# Designing a minibinder against bacterial L-rhamnose mutarotase

The target is a bacterial L-rhamnose mutarotase.

Target sequence: MQRVAQIIRLKPEVIQEYKRIHAAVWPGVLEQIHGSGIRNYSIFLREPENLLFAYFEYHGDDLAADMARMADDPTTQEWWKVTDPMQSPLETIAEGEWWAGAEEVFHTD

Starting binder sequence: LERLERRFEELVREVEASRVSPKVRRQLRDFIKVARKFFKKARESDDPEERAMYARFAGRYRSMMRLVLAAALAAQ

Modelled complex:
Amino acid sequence: MQRVAQIIRLKPEVIQEYKRIHAAVWPGVLEQIHGSGIRNYSIFLREPENLLFAYFEYHGDDLAADMARMADDPTTQEWWKVTDPMQSPLETIAEGEWWAGAEEVFHTD
Amino acid sequence: LERLERRFEELVREVEASRVSPKVRRQLRDFIKVARKFFKKARESDDPEERAMYARFAGRYRSMMRLVLAAALAAQ
């Protein structure tokens, strides 16, 4: 099992819309997440900094294969077309990257 | 687009030069394949918004490459 934490910024003008659509994520998107071995997926928003913190656990056998299969799903791609324009990458990450990875420095069960 | 692809290929060279296990390197190569697929879709599109969209899709997998690479190097 692998724990993943990622950070991105949310554009201030879309905060209410972002919250609204995540209260009712499309069933096909949820199916892909679950079918890819992803569990305990949470996204937290910190205002006024407008930072999104994503956390999930991967319980599958081959993360790259599961993510590659997810990339081919048309419903997931349509979801990303909606959500990606709402976000902006952190200024400190390499150009062309999207979500910024965060190092795990503490864990307890 | 061309600049973003150049930066991505720089990351690919960093992955190839890294001292990660062969198993980790194979997994990173799978992410590379997905990112390259999206860059190809971007190059084949004549719509600026669609090109930007596919570049962002590639960026998602590039972010995962960075995460996996960093975690593997930290474990050494």

Structures and outcomes alike are computed rather than measured, with a model scoring each interface.

## The face of the binder's third helix

What does M64G+R66K do to the starting binder?

Result: Predicted affinity decreases, so the starting binder remains the template, the best design so far. Binder Met64 rests against target Met67, and binder Arg66 forms a salt bridge with target Glu97. The new design cannot be placed reliably, so its contacts are unknown. Glycine removes a hydrophobic side chain and tends to destabilize helices, which may contribute.

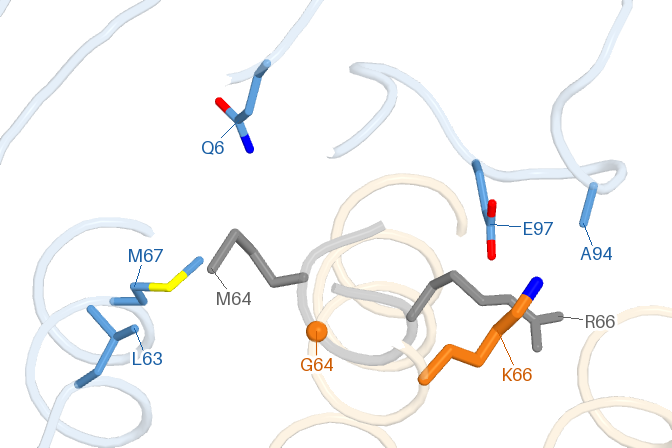
M64G+R66K near target Met67 and Glu97, with old side chains in gray, new ones in orange and target residues in blue. The close-ups each come from a single predicted structure, whose polar contacts are dashed; the description keeps to bonds found in a majority of the models.

How does R56M+R60N, earlier in the same helix, compare?

Result: It is inferior by the score. Binder Arg56 lies against target Asp84 and Trp98, while binder Arg60 touches target Trp80 and pairs with Asp84. No dependable complex emerges, but removing both positive charges beside an aspartate is a plausible cost.

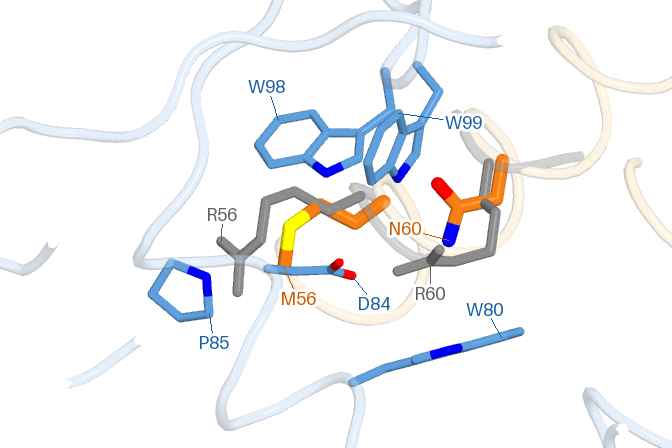
R56M+R60N beside target Trp80, Asp84 and Trp98.

What happens with R60K+L67F?

Result: Predicted affinity rises, and this design becomes the template. Binder Lys60 keeps the contact with target Trp80 and the salt bridge to Asp84, and also reaches Trp98. Binder Phe67 touches target Gly101, as leucine does, and adds Val4. Between them, binder Ser63 settles against target Trp99. Fuller packing with the charge preserved may explain the gain, though neither substitution is tested alone.

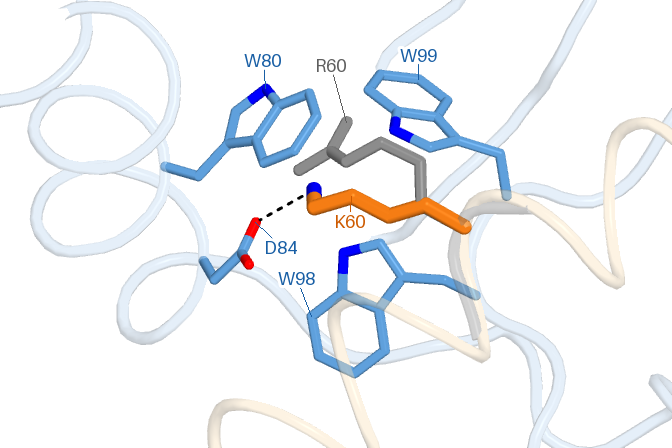
R60K among target Trp80, Asp84, Trp98 and Trp99.

Is F57Y+K60Y favorable or unfavorable?

Result: The pair is computed to be strongly unfavorable. In the template, binder Phe57 sits against target Gln77 and Trp80. Tyrosine adds a hydroxyl there that may be hard to accommodate, and at binder position 60 it cannot form the salt bridge to target Asp84. Both explanations are inferences, since the design's placement is uncertain.

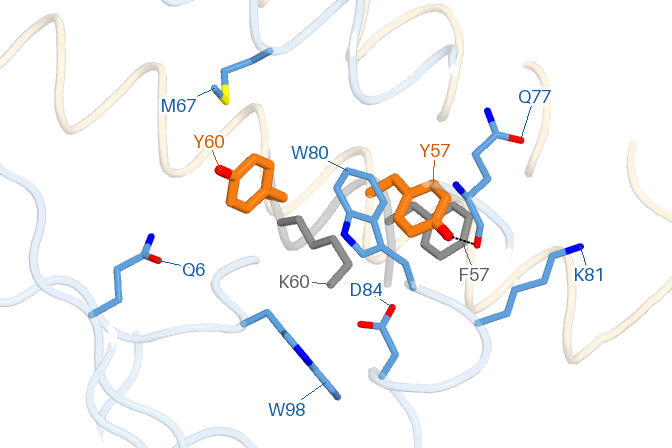
F57Y+K60Y near target Gln77, Trp80 and Asp84.

What follows from exchanging arginines for lysines in R56K+R66K?

Result: Predicted affinity falls sharply. The template's Arg56 and Arg66 form salt bridges with target Asp84 and Glu97, respectively, and Arg56 also lies against target Trp98. The lysine design has no trustworthy binding geometry despite its unchanged charge. Arginine's reach or its flat guanidinium group may matter at one or both sites.

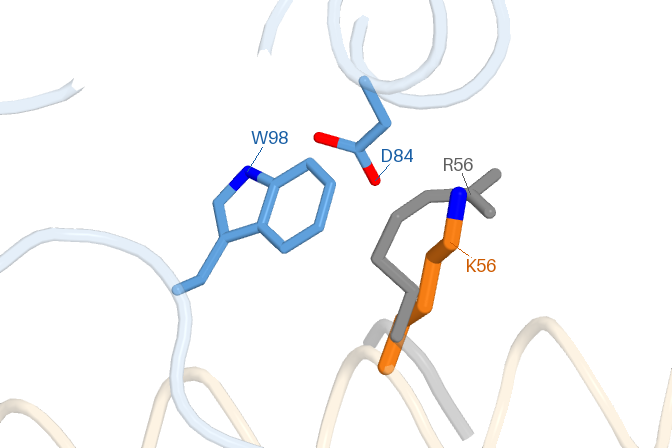
R56K next to target Asp84 and Trp98.

How does the binder fare with Y61A+S63A?

Result: The predicted effect is strongly negative. Binder Tyr61 hydrogen-bonds to the backbone of target Met67 and contacts Met67, Ala71 and Trp80. Binder Ser63 hydrogen-bonds to the backbone of target Trp98 and Trp99. The new contacts cannot be determined, but alanine has neither a ring nor a hydroxyl, so both patches probably suffer.

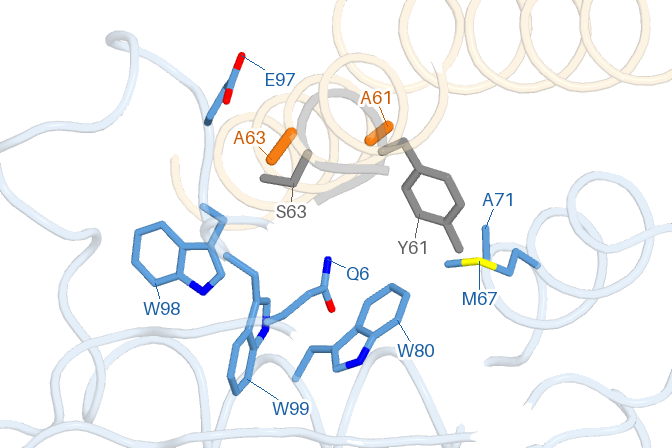
Y61A+S63A laid onto the earlier design's pose, near target Met67, Ala71, Trp98 and Trp99.

## The second helix and its third-helix neighbors

What does D30Y+F57Y, spanning the second and third helices, bring?

Result: This design is far inferior by the score. Binder Asp30 touches target Ala64 and sits near the like-charged target Asp62, so removing its charge might seem helpful. However, binder Phe57 again gains a hydroxyl beside target Gln77 and Trp80. Without a reliable complex, the loss cannot be assigned to either tyrosine.

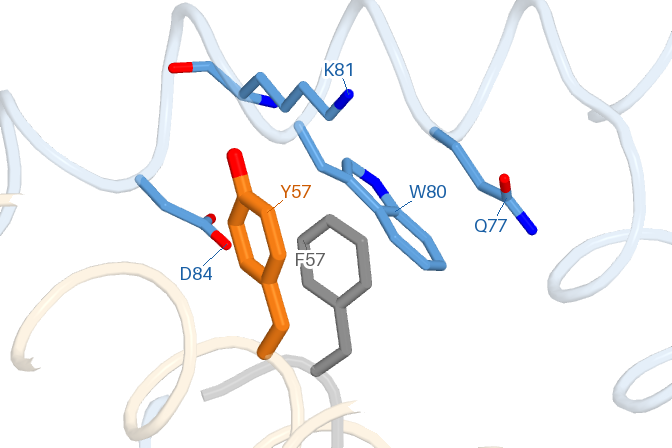
F57Y with target Gln77, Trp80, Lys81 and Asp84.

Which way does F31E+F67M move the prediction?

Result: Predicted affinity decreases greatly. Binder Phe31 covers a hydrophobic patch of target Leu63, Ala64 and Met67, where burying a charged glutamate would likely be costly. Methionine at binder position 67 also gives up the ring that meets target Val4 and Gly101. The model finds no convincing arrangement to confirm either explanation.

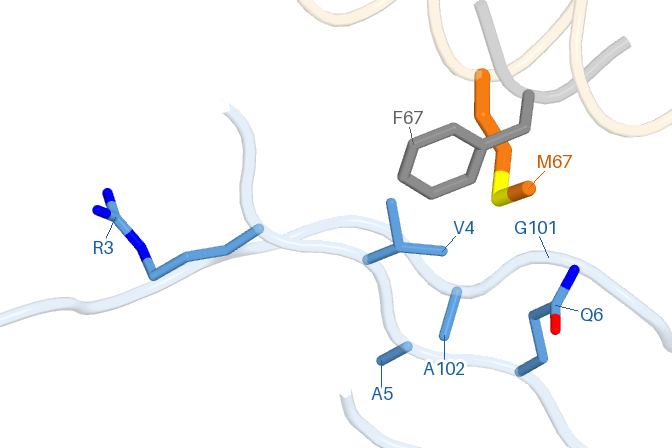
F67M near target Val4, Gly101 and Ala102.

What about M53V+F67Y, toward opposite ends of the third helix?

Result: The substitutions are computed to be unfavorable. Binder Val53 touches target Lys81, just as methionine does. Binder Tyr67 retains the contacts with target Val4 and Gly101 and adds a hydrogen bond to the backbone of target Arg3. These contacts do not explain the decline, and they show that an extra hydrogen bond need not improve a design.

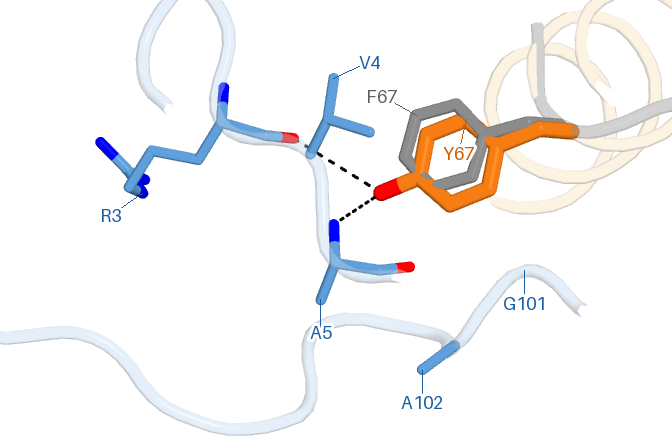
F67Y beside target Arg3, Val4 and Gly101.

## The third helix along the target's Glu95–Trp99 loop

How does G59H+K60F affect the middle of the helix?

Result: Predicted affinity falls steeply. Binder Gly59 only grazes target Gly96, Glu97 and Trp98, whereas binder Lys60 meets target Trp80, Trp98 and Asp84. The new geometry is unresolved. Phenylalanine cannot pair with the aspartate, and adjacent rings might also crowd the loop.

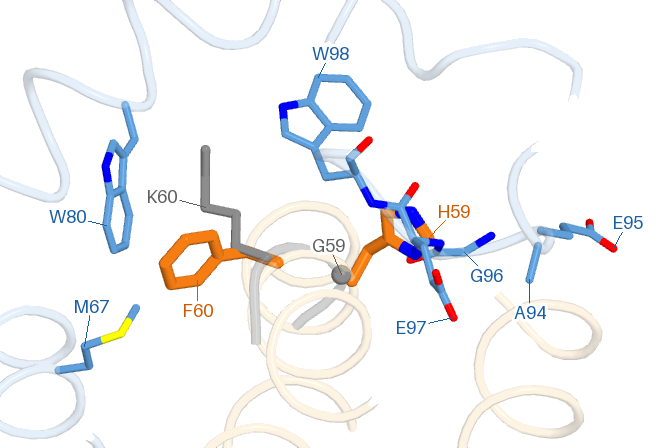
G59H+K60F laid onto the earlier design's pose, near target Trp80, Gly96, Glu97 and Trp98.

What is the effect of R62Y+R66Y?

Result: The predicted effect is negative, and large. Binder Arg62 and Arg66 both form salt bridges with target Glu97, and Arg62 also hydrogen-bonds to the backbone of target Glu95. The design has no dependable placement, but it removes both of these positive partners of Glu97, a likely penalty.

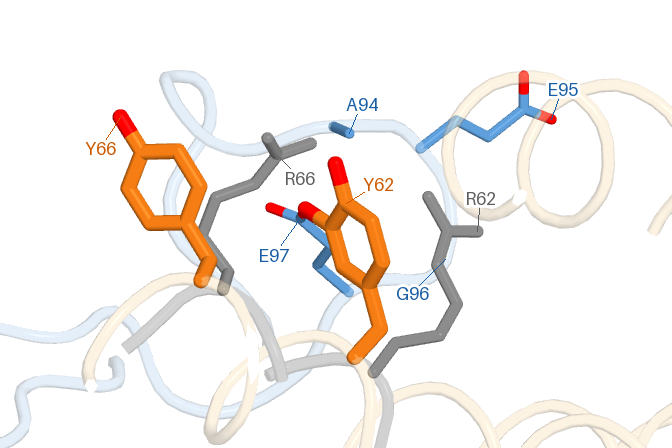
R62Y+R66Y along target Ala94, Glu95, Gly96 and Glu97.

Where does K60E+M64Q stand against the template?

Result: By the score, it is far inferior. Glutamate at binder position 60 would put a negative charge where lysine pairs with target Asp84. Glutamine at binder position 64 would offer a polar amide to target Met67 in place of methionine. Repulsion and poorer packing are reasonable guesses, as the modelled complex is too uncertain to read.

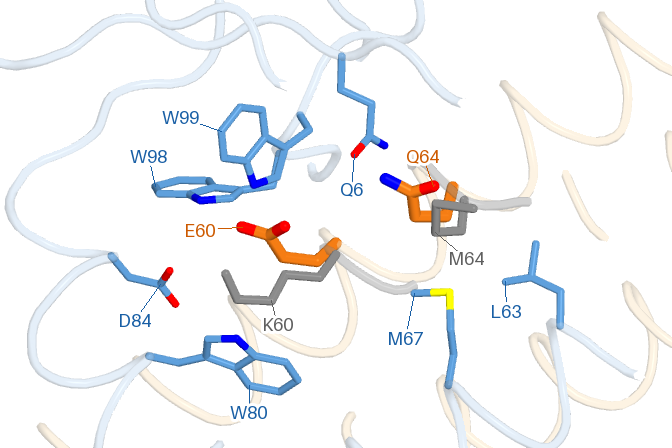
K60E+M64Q laid onto the earlier design's pose, near target Met67, Trp80 and Asp84.

What comes of G59R+Y61F?

Result: Predicted affinity increases, and both substitutions join the template. Where glycine hardly reaches the loop, binder Arg59 lies against target Gly96 and Trp98 and hydrogen-bonds to the backbone of Glu97. Binder Phe61 loses tyrosine's hydrogen bond but stays on target Met67 and touches Ala68.

Elsewhere, binder Met64 gains target Val4 and Phe56, binder Arg3 replaces Leu4 against target Glu95, and binder Asp30 leaves target Ala64. The new loop contacts may drive the gain, but the substitutions' effects cannot be separated.

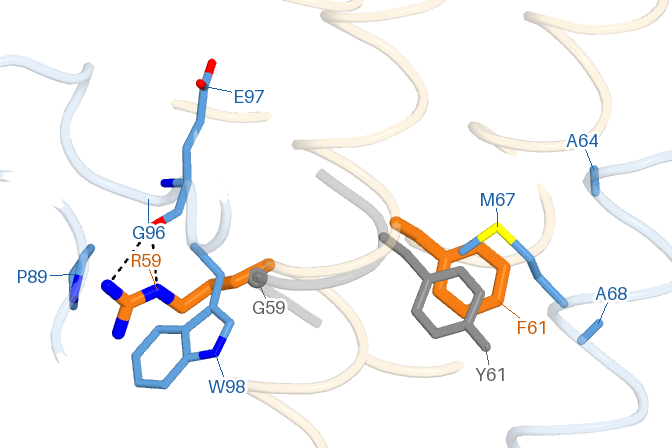
G59R+Y61F with target Met67, Ala68, Gly96, Glu97 and Trp98.

## The end of the third helix and its central contacts

How does V68F+A70L, near the binder's C-terminus, perform?

Result: It is computed to be highly unfavorable. Binder Phe68 rests against target Gln2, which valine only brushes, while binder position 70 makes no consistent contact with either side chain. Binder Arg59 gains packing with target Glu97, and binder Phe67 with target Ala102. Meanwhile, binder Phe31 loses target Met67, and binder Arg62 loses its hydrogen bond to target Glu95. The added bulk may shift the interface, though the contacts do not clearly explain so large a loss.

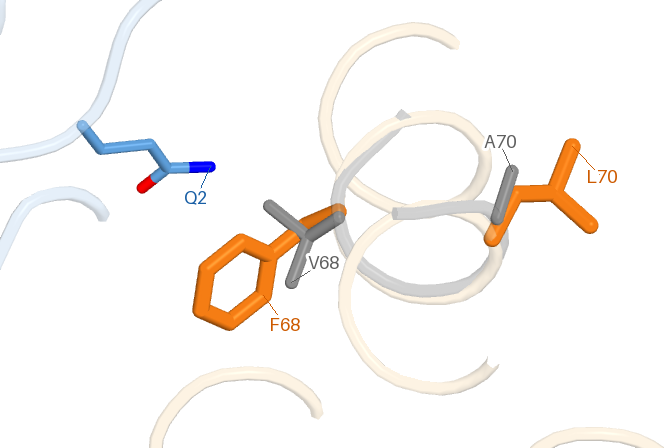
V68F+A70L shown with target Gln2.

What do the smaller side chains of K60T+F61V do?

Result: Predicted affinity decreases markedly. In the template, Lys60 engages target Asp84 and Trp98, and Phe61 covers target Met67 and Ala68. Threonine and valine are probably too short to do the same, and their branching suits helices poorly. No reliable structure is available to check this.

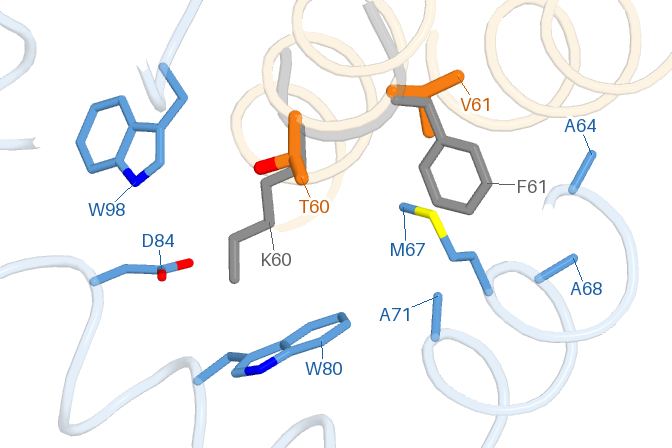
K60T+F61V laid onto the earlier design's pose, near target Met67, Ala68, Asp84 and Trp98.

How does the prediction respond to F57Y+K60H?

Result: The predicted effect is strongly negative. Binder Phe57 sits among target Ala71, Gln77 and Trp80 in this template, and the new design's contacts are uncertain. Histidine, mostly neutral at physiological pH, is likely a poorer partner than lysine for target Asp84. Every design containing F57Y so far fares much worse, although each carries a second substitution.

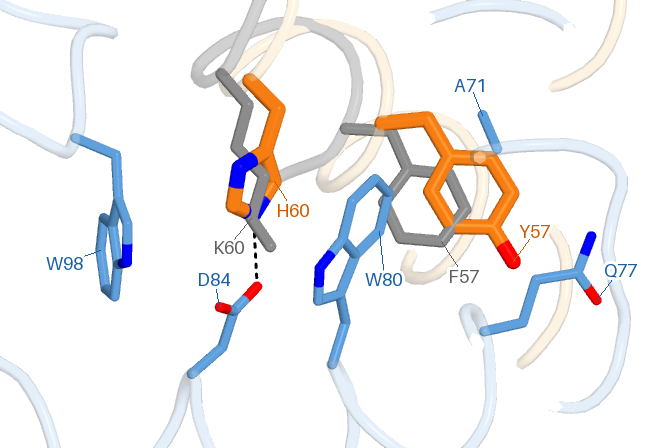
F57Y+K60H near target Ala71, Gln77, Trp80 and Asp84.

## The flanks at target Ala64 and Glu95

What happens when F31L is combined with R62F?

Result: Predicted affinity falls. Binder Leu31 keeps target Ala64 but misses Leu63 and Met67. Binder Phe62 lies on target Gly96 and Glu97 without arginine's salt bridge or hydrogen bond. Binder Leu4, Asp30 and Arg59 gain contacts, while Lys60, Phe61 and Met64 each lose some packing. Thinner coverage of the hydrophobic patch may contribute to the decline.

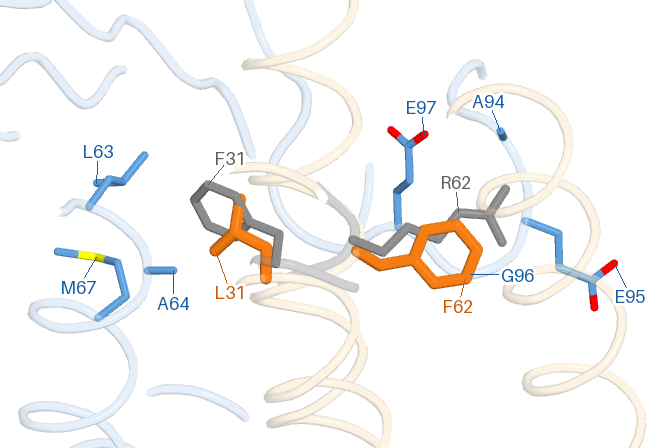
F31L+R62F with target Leu63, Ala64, Met67, Gly96 and Glu97.

What happens when D30I is combined with R62S?

Result: This design is far superior by the score and becomes the template. Binder Ile30 rests on target Ala64 and removes the negative charge near target Asp62. Binder Ser62 only skims the loop, giving up arginine's salt bridge and hydrogen bond.

New packing joins binder Arg7 to target Glu95, binder Gln27 to target Ala64, and binder Arg59 to target Glu97. In exchange, binder Phe31 loses target Leu63, binder Phe61 loses target Ala68, and binder Arg56 loses its salt bridge to target Asp84. Relief of repulsion, extra room beside the loop, or both may underlie the gain.

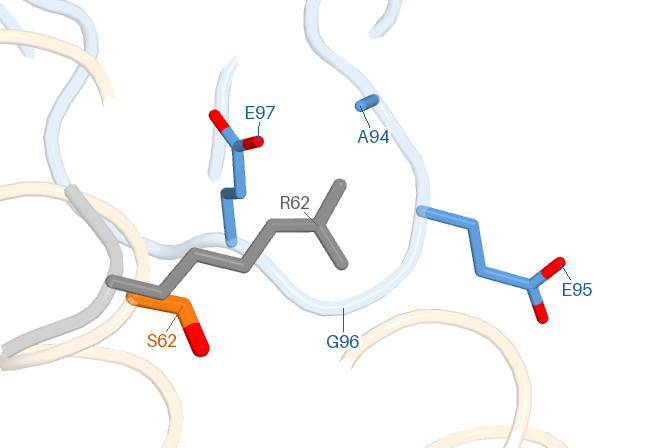
R62S beside target Ala94, Glu95, Gly96 and Glu97.

What does L4F+R7L do in the binder's first helix?

Result: Predicted affinity is essentially unchanged, and the template is kept. Binder Phe4 lies against target Gly96, which leucine scarcely reaches. Binder Leu7 still touches target Glu95 but loses the salt bridge. The changes may cancel, or this edge may simply matter little.

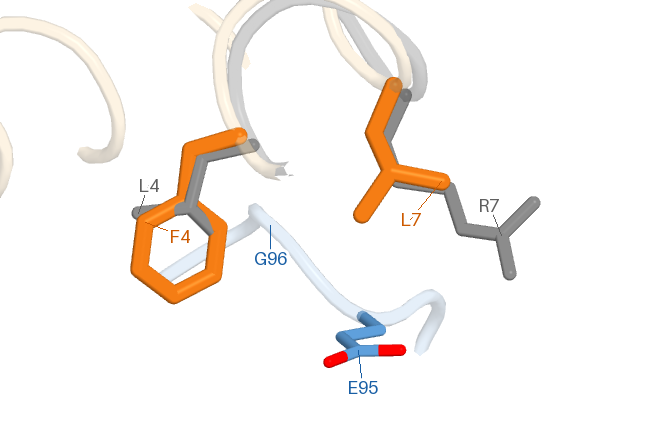
L4F+R7L near target Glu95 and Gly96.

## The whole interface

The best design overall carries D30I+G59R+R60K+Y61F+R62S+L67F. Its predicted affinity is far higher than the starting binder's, and its interface is modelled with confidence.

Final binder sequence: LERLERRFEELVREVEASRVSPKVRRQLRIFIKVARKFFKKARESDDPEERAMYARFARKFSSMMRFVLAAALAAQ

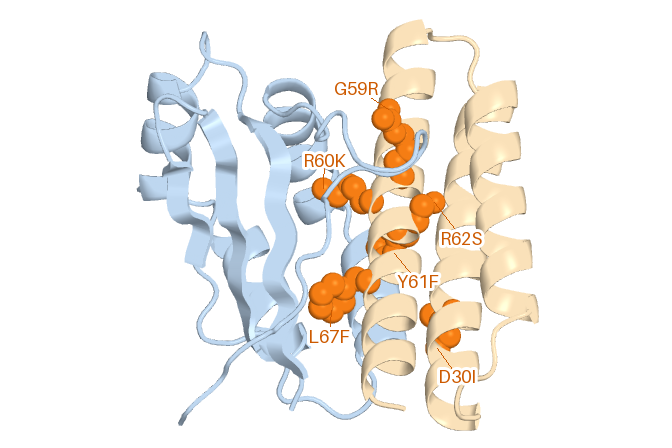
The whole final complex, with the target in pale blue, the binder in pale orange and side chains that differ from the start as orange spheres.

Because substitutions come in pairs, preferences at single positions remain inferences. The predictions favor a hydrophobic center: binder Phe31, Phe61 and Met64 around target Met67, binder Phe57 against target Gln77 and Trp80, and binder Phe67 against target Val4 and Gly101. At binder position 30, near target Asp62 and Ala64, they favor a design with isoleucine in place of an acid.

Around that center, they favor long, positive side chains: binder Arg56 and Lys60 by target Asp84 and Trp98, binder Arg59 along the target loop, and binder Arg66 paired with target Glu97. Binder Ser63 supplies hydrogen bonds to the loop's backbone. Binder position 62 can be small and uncharged, and positions 4 and 7 appear tolerant.

The predictions disfavor designs that remove the positive charge at binder position 60, shrink the central hydrophobic residues or make them polar, put tyrosine at 57, replace the arginines at 56 and 66, or add bulk at 68 and 70 together.